# Recognizing a sheet surface on adenosylcobinamide kinase

A binder for this site on adenosylcobinamide kinase from Halomonadaceae has to cover nonpolar and charged groups at once. The target's β-strands expose aliphatic and aromatic side chains, which favor burial, right beside arginines and a glutamate, which are costly to take out of water without a polar partner.

Target sequence: MQLFIGGACAGKRDVVAARFLKANWWQLDAAKPFSDSQQALVADTPLVLTGVLEWLGAALERDDNDALRQQWQSDMAALCQHADELNAPLIIIANEVGRGIVPMQPEQRRLRDLNGWFVQDATTQAEHVWYVRHGLVMAVK

Starting design, a helical minibinder of 63 residues: SIDFAEMTEEEGKELIREAIENPSPESEEIMREFLLHHILNNRGFSEEESELIDQFFEKYFLQ

A model of the two together, with the target as the first chain:
């Protein structure tokens, strides 16, 4: 698995599109578990997952943080295994959500924390992690 | 190895400034460890840190 991370306007999609030609692009469905993305796997075809922050935002109303994190950890590991079995490169695009000077509402703070944990867990799972800024890319893992 | 977790924020920024001003093979490792530290600790960048990253990327990729 490869992780591309950076700010919202860093150019992550363009970088990934240039590196992974003919990829299957899948936006996470906010109404579904992370594992639903397995149906987007195609043999020998790169799979690019997007919409992580929006997916986490929808989960705020339903699950506690520990339960949600345990679920995506299990689902991500399973997706990586299934992608490997199909010889399908797996790519996740995620946003960095930094400290703001503007006061945050409790739900916004929870979303920032969930996104941070997701990115930490994806970084642990990934073989390569790429930091994207102004369309430029640096390997961090 | 470089460990930003054992530095103050100001010490880390100074190390990044030195890496920009005196480019070396270690400069890329310094920036890599800096970025990885922020990712693994869910720590965003201050405005000054963002400017340093911009300066490094400009120098690293454009020169």
């Amino acid at each position: 698995m490869q992780l591309f991370i950076g700010g919202a306007c860093a150019g992550k999609r363009d970088v990934v599109a240039a590196r992974f030609l003919k990829a299957n692009w899948w936006q996470l469905d906010a109404a579904k578990p992370f594992s639903d993305s397995q149906q987007a796997l195609v043999a020998d075809t790169p799979l690019v997952l997007t919409g992580v922050l929006e997916w986490l935002g929808a989960a705020l109303e339903r699950d506690d943080n520990d339960a949600l994190r345990q679920q995506w950890q299990s689902d991500m590991a399973a997706l990586c295994q299934h992608a490997d079995e199909l010889n399908a490169p797996l790519i996740i695009i995620a946003n960095e959500v930094g400290r703001g000077i503007v006061p945050m509402q409790p739900e916004q703070r929870r979303l920032r924390d969930l996104n941070g944990w997701f990115v930490q867990d994806a970084t642990t799972q990934a073989e390569h992690v790429w930091y994207v800024r102004h369309g430029l890319v640096m390997a961090v893992k | 190895s470089i460990d930003f977790a054992e530095m103050t924020e100001e010490e880390g920024k100074e190390l990044i400034r030195e890496a920009i001003e005196n480019p070396s093979p270690e400069s890329e490792e310094i920036m890599r460890e800096f970025l990885l530290h922020h990712i693994l600790n869910n720590r965003g960048f201050s405005e000054e840190e963002s400017e340093l990253i911009d300066q490094f990327f400009e120098k690293y990729f454009l020169q």

At the outset, the binder's second helix lies against the target's Ile5, Thr123, Tyr131 and the stretch from Met138 to Val140. The following loop approaches the target's Glu96 and Arg99, and the third helix covers target residues Arg133, His134, Leu136 and Met138.

Each step mutates the current lead, the best design so far, and the mutations are carried forward only if the variant improves on it. Every structure and outcome here reflects a computed view of the interface, not a laboratory result.

## 1. R32T and I53E

The R32T/I53E variant's engagement with the target is predicted to fade sharply. In the second helix, Arg32 rests on the target's Ala139 and Val140, whereas the shorter threonine meets Met138 and Val140. In the third, Ile53 lies against the target's Arg133, and glutamate replaces that contact with salt bridges to Arg99 and Arg133. The new ion pairs may not repay their desolvation, or β-branched threonine may suit the helix poorly, but the two effects cannot be separated.

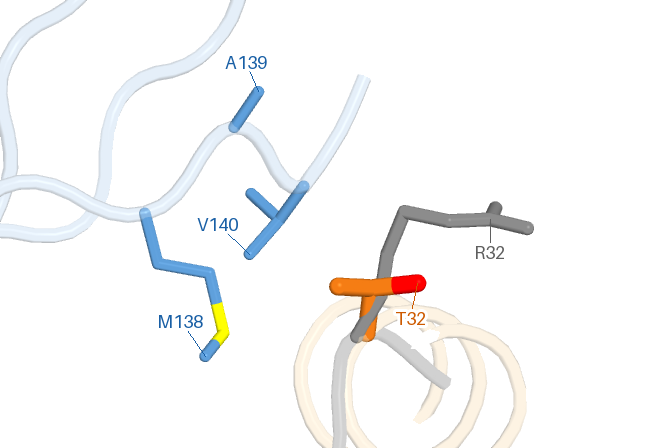
R32T beside target residues Met138, Ala139 and Val140, with the old side chain in gray, the new one in orange and the target's residues in blue. Only one of the repeated predictions is pictured each time, with dashes for its possible hydrogen bonds; a bond that most other predictions lack is treated as absent in the text.

## 2. R32L and L35K

With R32L and L35K in place, the target is predicted to be engaged far worse than by the current lead. The binder's Leu35 had nestled against the target's Tyr131 and Val140, one helical turn from position 32, and the variant can no longer be placed reliably. Pressing a lysine charge into that nonpolar patch is a plausible cause, although losing the binder's Arg32 may contribute.

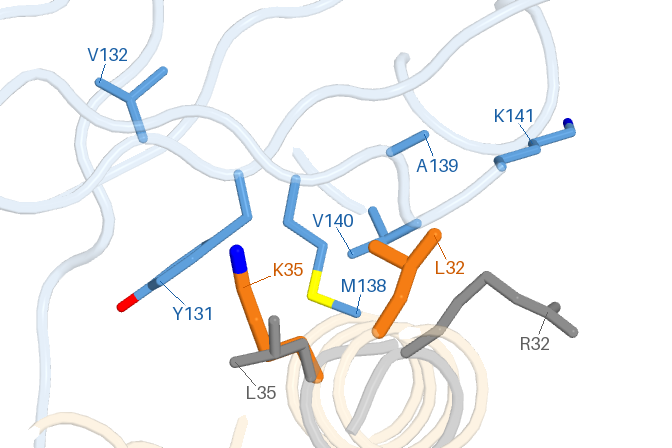
R32L and L35K, with the variant laid onto the earlier design's pose, near target residues Tyr131, Ala139 and Val140.

## 3. S50E and F61L

In the S50E/F61L variant, predicted recognition of the target is about the same. Both mutations sit in the third helix. Glu50 keeps serine's backbone hydrogen bond to the target's Arg133 and adds salt bridges to Arg99 and Arg133, but it also nears the target's Glu96, whose like charge may offset the gain. Leu61 touches the target's Leu136, as phenylalanine does. Neither mutation is kept.

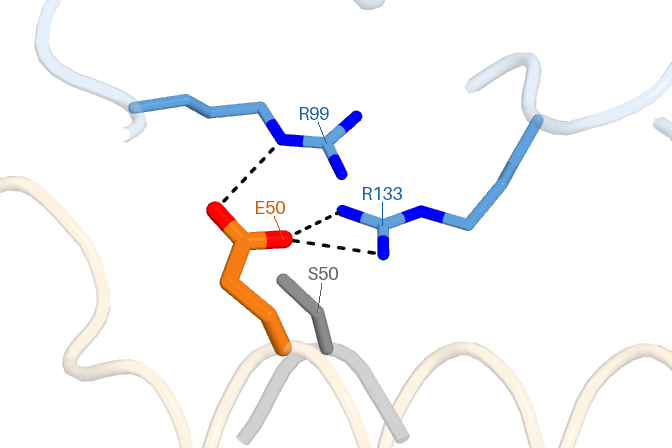
S50E with target residues Arg99 and Arg133.

## 4. I39L

I39L appears to improve predicted binding to the target. Both isomers reach from the second helix to the target's Ile5, so the contact remains aliphatic. Leucine branches farther from the backbone and generally favors helices, and it may simply fit better here. The binder's Phe45 also gains a main-chain hydrogen bond with the target's Arg99, which suggests a small adjustment of the loop. This variant becomes the current lead.

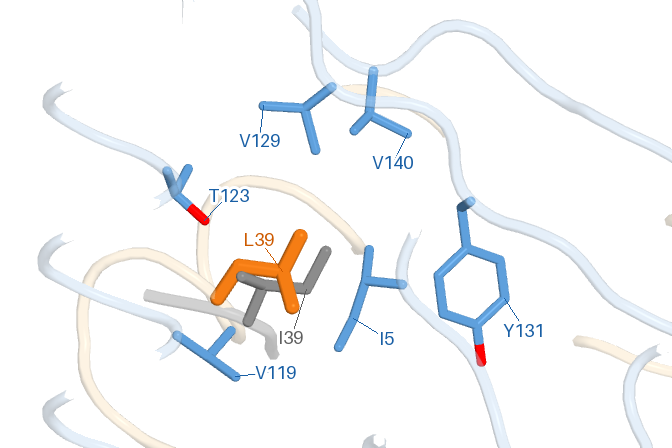
I39L among target residues Ile5, Val119, Thr123, Val129, Tyr131 and Val140.

## 5. N42L and D54Q

The N42L/D54Q variant's engagement with the target is expected to weaken. In the binder's loop, Asn42 lies against the target's Gly116 and Trp117, while leucine only grazes Gly116. In the third helix, Gln54 hydrogen-bonds to the target's Arg133 and His134 but, being neutral, cannot reproduce aspartate's salt bridge to Arg133. Either the looser loop contact or the lost ion pair could account for the decline.

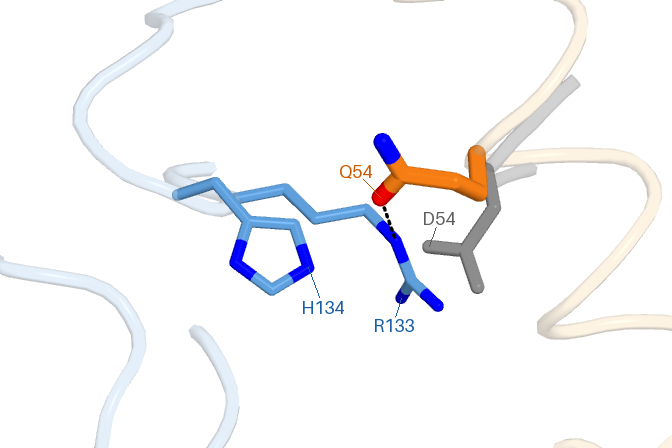
D54Q with target residues Arg133 and His134.

## 6. L39Y and F45Q

With L39Y and F45Q in place, modelled engagement is far worse than in the current lead. The binder's Tyr39 loses leucine's contact with the target's Ile5, perhaps because the ring is too bulky. In the loop, Gln45 exchanges aromatic packing against the target's Glu96 and Tyr131 for hydrogen bonds to these residues, Arg133 and the backbone of Gly100. The binder's Glu9 and Glu49 also lose their salt bridges to the target's Arg99. The new hydrogen bonds seem a poor exchange for all this.

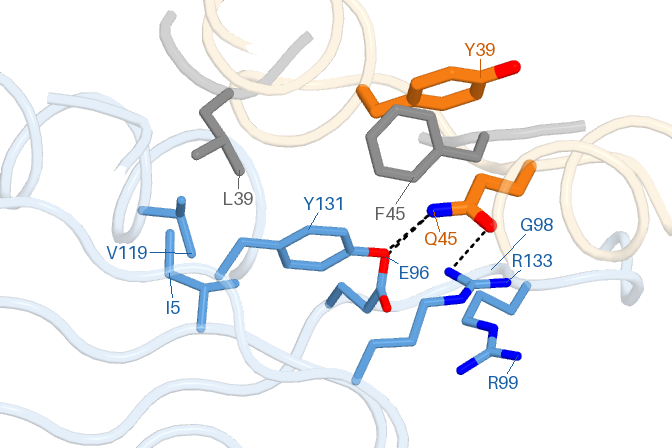
F45Q and L39Y with target residues including Ile5, Glu96, Arg99, Tyr131 and Arg133.

## 7. L40G and F57E

In the L40G/F57E variant, predicted recognition is much poorer, and no dependable binding arrangement emerges. The binder's Phe57 had spanned the target's Tyr131, Arg133, Leu136 and Met138, a largely nonpolar surface ill suited to a carboxylate. Glycine removes the side chain with which the binder's Leu40 met the target's Thr123, and it may also loosen the second helix. Either mutation could be responsible.

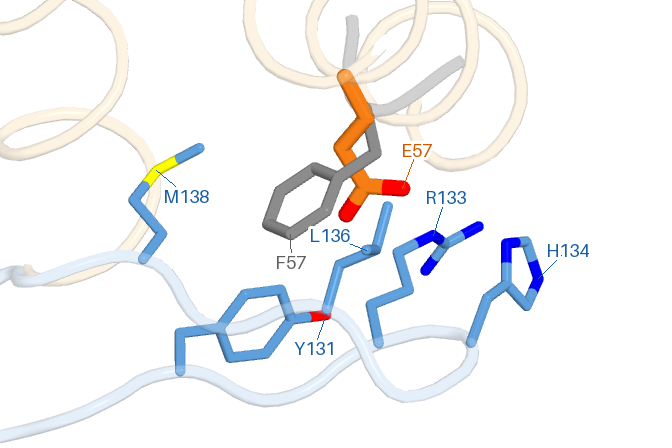
F57E with target residues Tyr131, Arg133, His134, Leu136 and Met138.

## 8. M31V

M31V appears to impair predicted binding. The long, flexible Met31 extends from the second helix to the target's Met138, whereas valine makes no lasting contact, and the binder's Arg32 now touches that methionine. The mutation is tested alone, but its cost could come from shorter reach or from valine's weaker preference for helices.

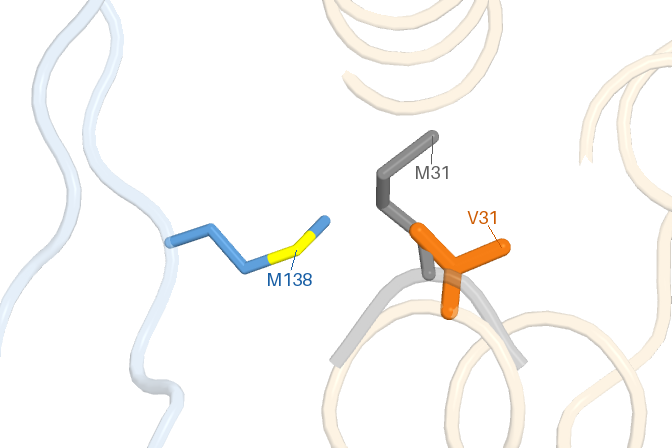
M31V with the target's Met138.

## 9. R32Y and D54E

The R32Y/D54E variant's engagement with the target is predicted to fall steeply. In the current lead, Arg32 contacts the target's Val140, and Asp54 bonds to the target's Arg133 and His134. The variant's placement is too uncertain for new contacts to be read. A rigid ring may not substitute for arginine's flexible chain, and glutamate, though still acidic, may be too long for the site that aspartate occupies.

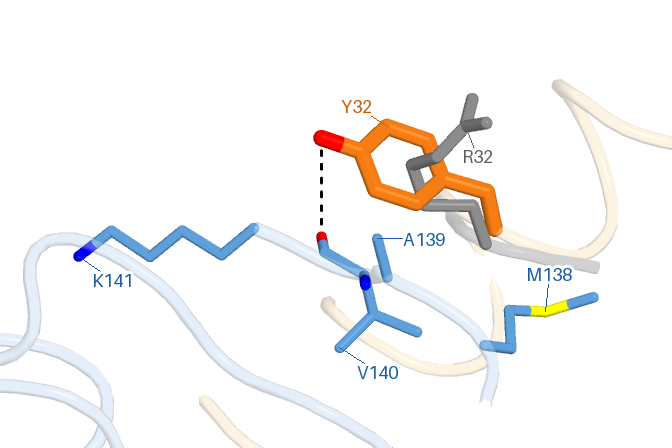
R32Y beside target residues Met138 through Lys141.

## 10. L40Q and L62W

With L40Q and L62W in place, the target is expected to be engaged about as well as by the current lead. The binder's Gln40 gives up leucine's contact with the target's Thr123 but preserves the backbone hydrogen bond to Gln120. Near the binder's C-terminus, Trp62 meets the target's Leu136, as leucine does. Unless their effects cancel, both positions seem to allow some latitude.

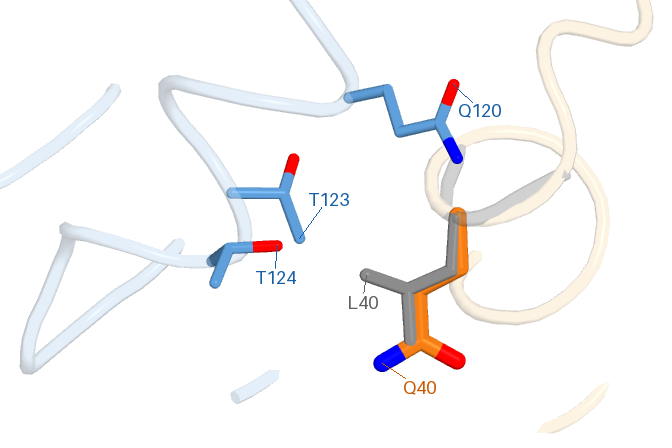
L40Q with target residues Gln120, Thr123 and Thr124.

## 11. E49D

In the E49D variant, predicted recognition is essentially intact. Glu49, early in the third helix, forms a salt bridge with the target's Arg99, which the shorter aspartate does not maintain. The binder's Phe45 also loses contact with the target's Tyr131. This ion pair probably contributes little, as is common where water competes for the charges.

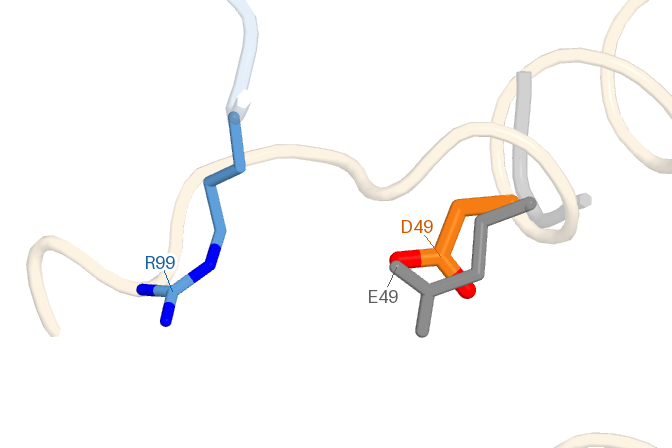
E49D with the target's Arg99.

## 12. L40Y and F56A

L40Y and F56A together appear to impair predicted binding severely. The binder's Tyr40 retains leucine's contacts with the target's Gln120 and Thr123, reaches Thr124 and hydrogen-bonds to Lys141. In the third helix, Ala56 abandons the target's Met138, although the binder's Arg32 and Tyr60 now touch it. Methionine associates well with aromatic rings, so removing Phe56 from the binder is the likelier cause, though it is not isolated.

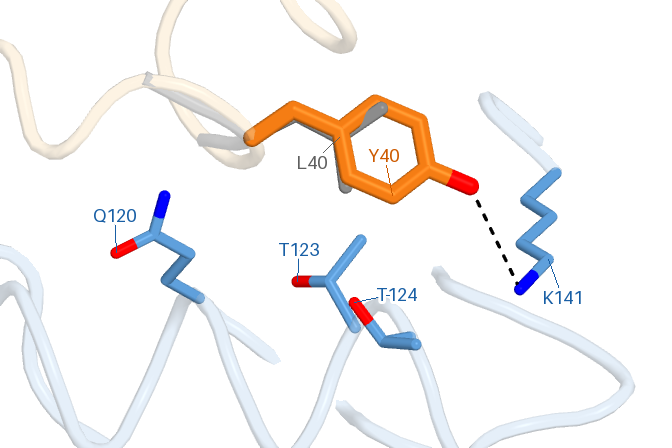
L40Y with target residues Gln120, Thr123, Thr124 and Lys141.

## 13. F61A and L62A

The F61A/L62A variant's engagement with the target is predicted to remain about steady. The binder's Phe61 touches the target's Leu136 and Met138, and alanine retains only Leu136. At binder position 62, truncation ends the contact with that same leucine. Losing so much side chain at so little cost suggests that the C-terminal contacts are peripheral.

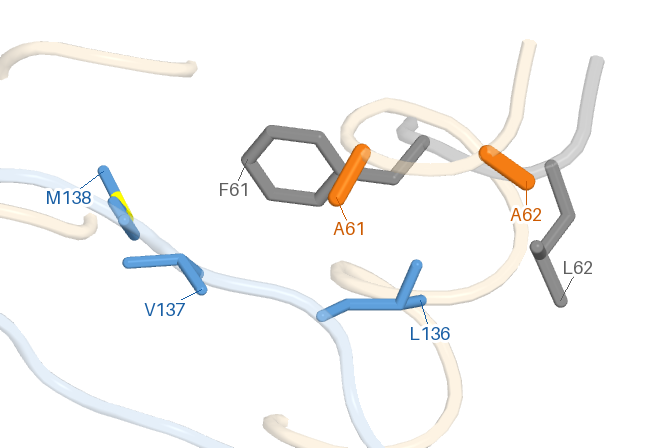
F61A and L62A with target residues Leu136, Val137 and Met138.

## 14. Q55M

With Q55M in place, computed engagement roughly matches that of the current lead. Position 55 lies between interface residues of the third helix, but neither glutamine nor methionine keeps in contact with the target. The added hydrophobic surface presumably has nothing to cover.

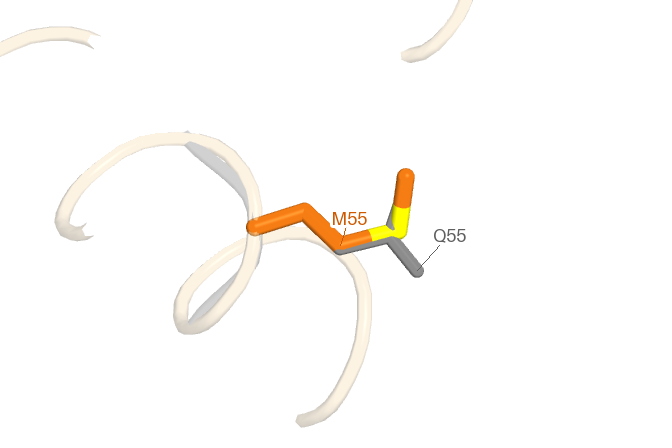
Q55M, with no target residue close enough to be drawn.

## 15. G44A and S50D

In the G44A/S50D variant, predicted recognition is better. In the binder's loop, Gly44 makes a backbone hydrogen bond to the target's Arg99, while alanine instead fits against Gly98 and Arg99. The binder's Asp50 keeps the backbone hydrogen bond to the target's Arg133 and replaces serine's other hydrogen bond to it with a salt bridge, despite the like charge of the target's nearby Glu96.

Either the methyl group or the ion pair may supply the gain. Meanwhile, the binder's Met31 leaves the target's Met138, and the binder's Phe45 loses its contacts with target residues Glu96 and Arg99, so these interactions seem dispensable here. The variant, which retains I39L, becomes the current lead.

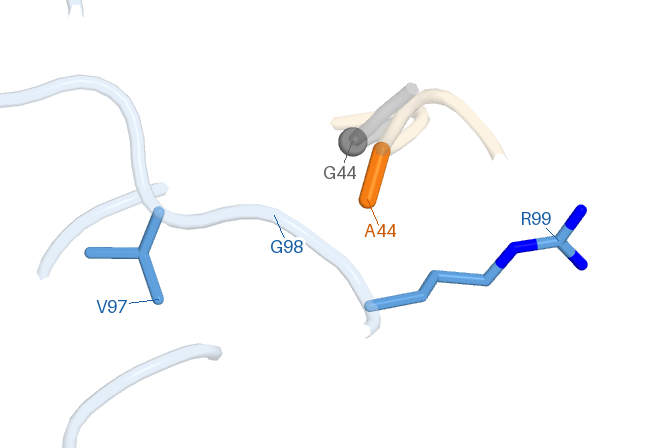
G44A with target residues Val97, Gly98 and Arg99.

## 16. Y60R

Y60R appears to weaken predicted binding. Tyr60, in the third helix, has no persistent target contact, and arginine merely brushes the target's Val137 and Met138. Elsewhere, the binder's Arg32 and Phe61 lose contact with that methionine, and its Glu9 loses the salt bridge to the target's Arg99. The cost may therefore be indirect, arising from a shift in how the helices sit.

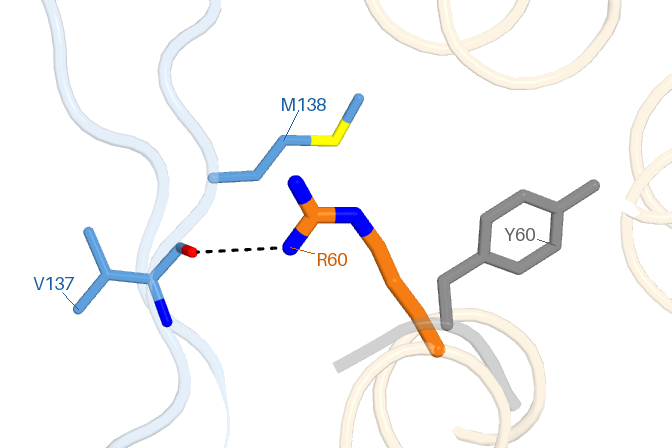
Y60R with target residues Val137 and Met138.

## 17. E47M and F56I

The E47M/F56I variant's engagement with the target is expected to fade greatly. Binder position 47 stays clear of the target with either side chain, while Ile56 only skims the target's Met138, which phenylalanine had covered. The binder's Arg32 also loses its hold on the target's Met138 and Val140 backbone. As in step 12, suspicion falls on the missing ring, although an indirect effect of E47M cannot be excluded.

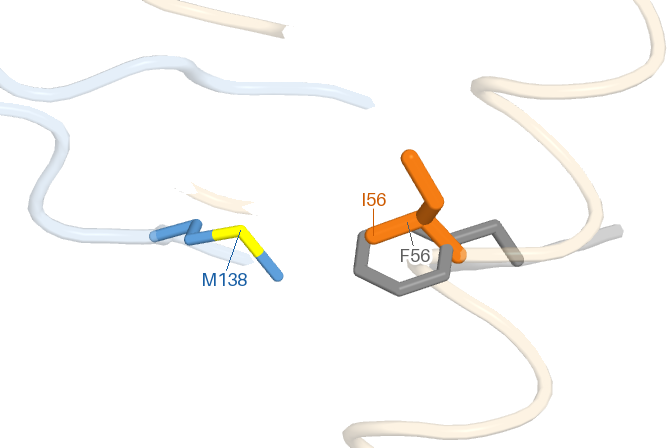
F56I with the target's Met138.

## 18. H38L

With H38L in place, the target is predicted to be engaged far worse than by the current lead. Neither side chain at this second-helix position has a stable target contact, so direct interactions do not explain the result. Binder residues Glu9 and Ala44 lose the target's Arg99, which pairs with the binder's Asp50 instead, and the binder's Arg32 leaves the target's Met138. Histidine may help to maintain the binder's own shape.

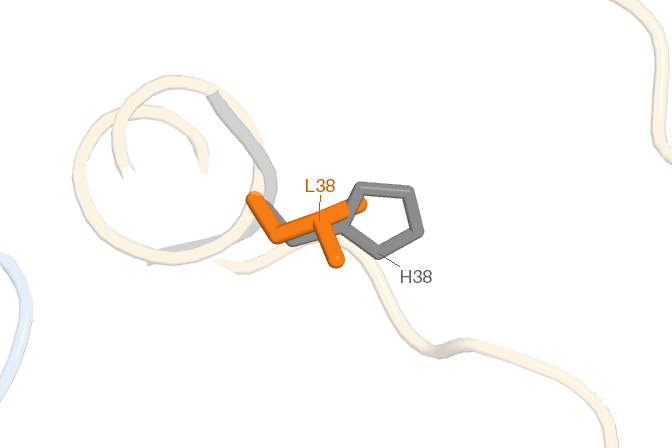
H38L, with no target residue close enough to be drawn.

## 19. S27N

In the S27N variant, predicted recognition is practically unchanged. One small polar side chain replaces another in the second helix, and neither engages the target, which is consistent with a neutral outcome. The mutation is not kept.

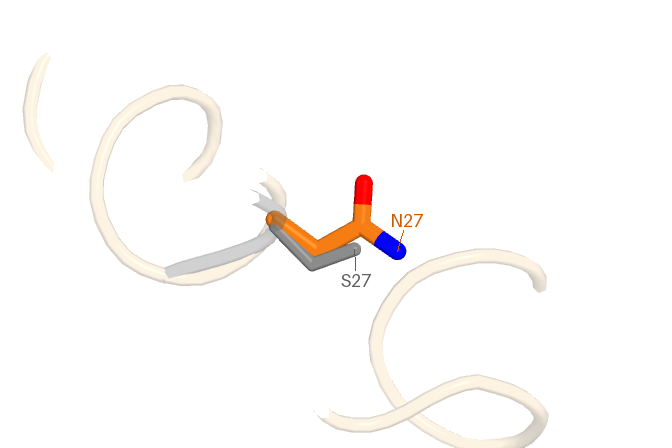
S27N, with no target residue close enough to be drawn.

## What this target wants from a binder

The best design comes from step 15 and carries I39L, G44A and S50D. It is predicted to bind far better than the starting design, and its interface is modelled with confidence.

Final sequence: SIDFAEMTEEEGKELIREAIENPSPESEEIMREFLLHHLLNNRAFSEEEDELIDQFFEKYFLQ

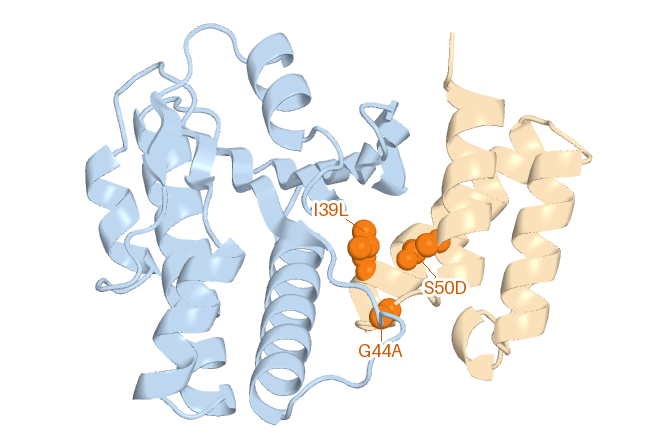
The whole final complex, with the target in pale blue, the binder in pale orange and the side chains changed by I39L, G44A and S50D as orange spheres.

The predictions favor close nonpolar coverage of the target's strands. From the binder's second helix, Leu35 meets the target's Tyr131 and Val140, and leucine outperforms isoleucine at position 39, opposite the target's Ile5. From the third, the rings of Phe56 and Phe57 cover the target's Met138 and its neighbors. The binder's Arg32 lies along the same strand and hydrogen-bonds to the target's Val140 backbone. Every variant altering binder position 32, 35, 56 or 57 fares far worse, though each carries a second mutation.

At the polar border, the predictions favor aspartates at binder positions 50 and 54, both facing the target's Arg133, together with alanine at position 44 against the target's Gly98 and Arg99. This evidence also comes from paired mutations.

Binder positions 27, 49, 55, 61 and 62 tolerate the substitutions tried. The predictions disfavor charges on the nonpolar face and smaller side chains in place of the central aromatic rings, and extra salt bridges or hydrogen bonds are no guarantee of improvement. They also favor keeping the binder's Met31, His38 and Tyr60, which make no lasting target contact in the final complex yet are each costly to replace with the residue tested.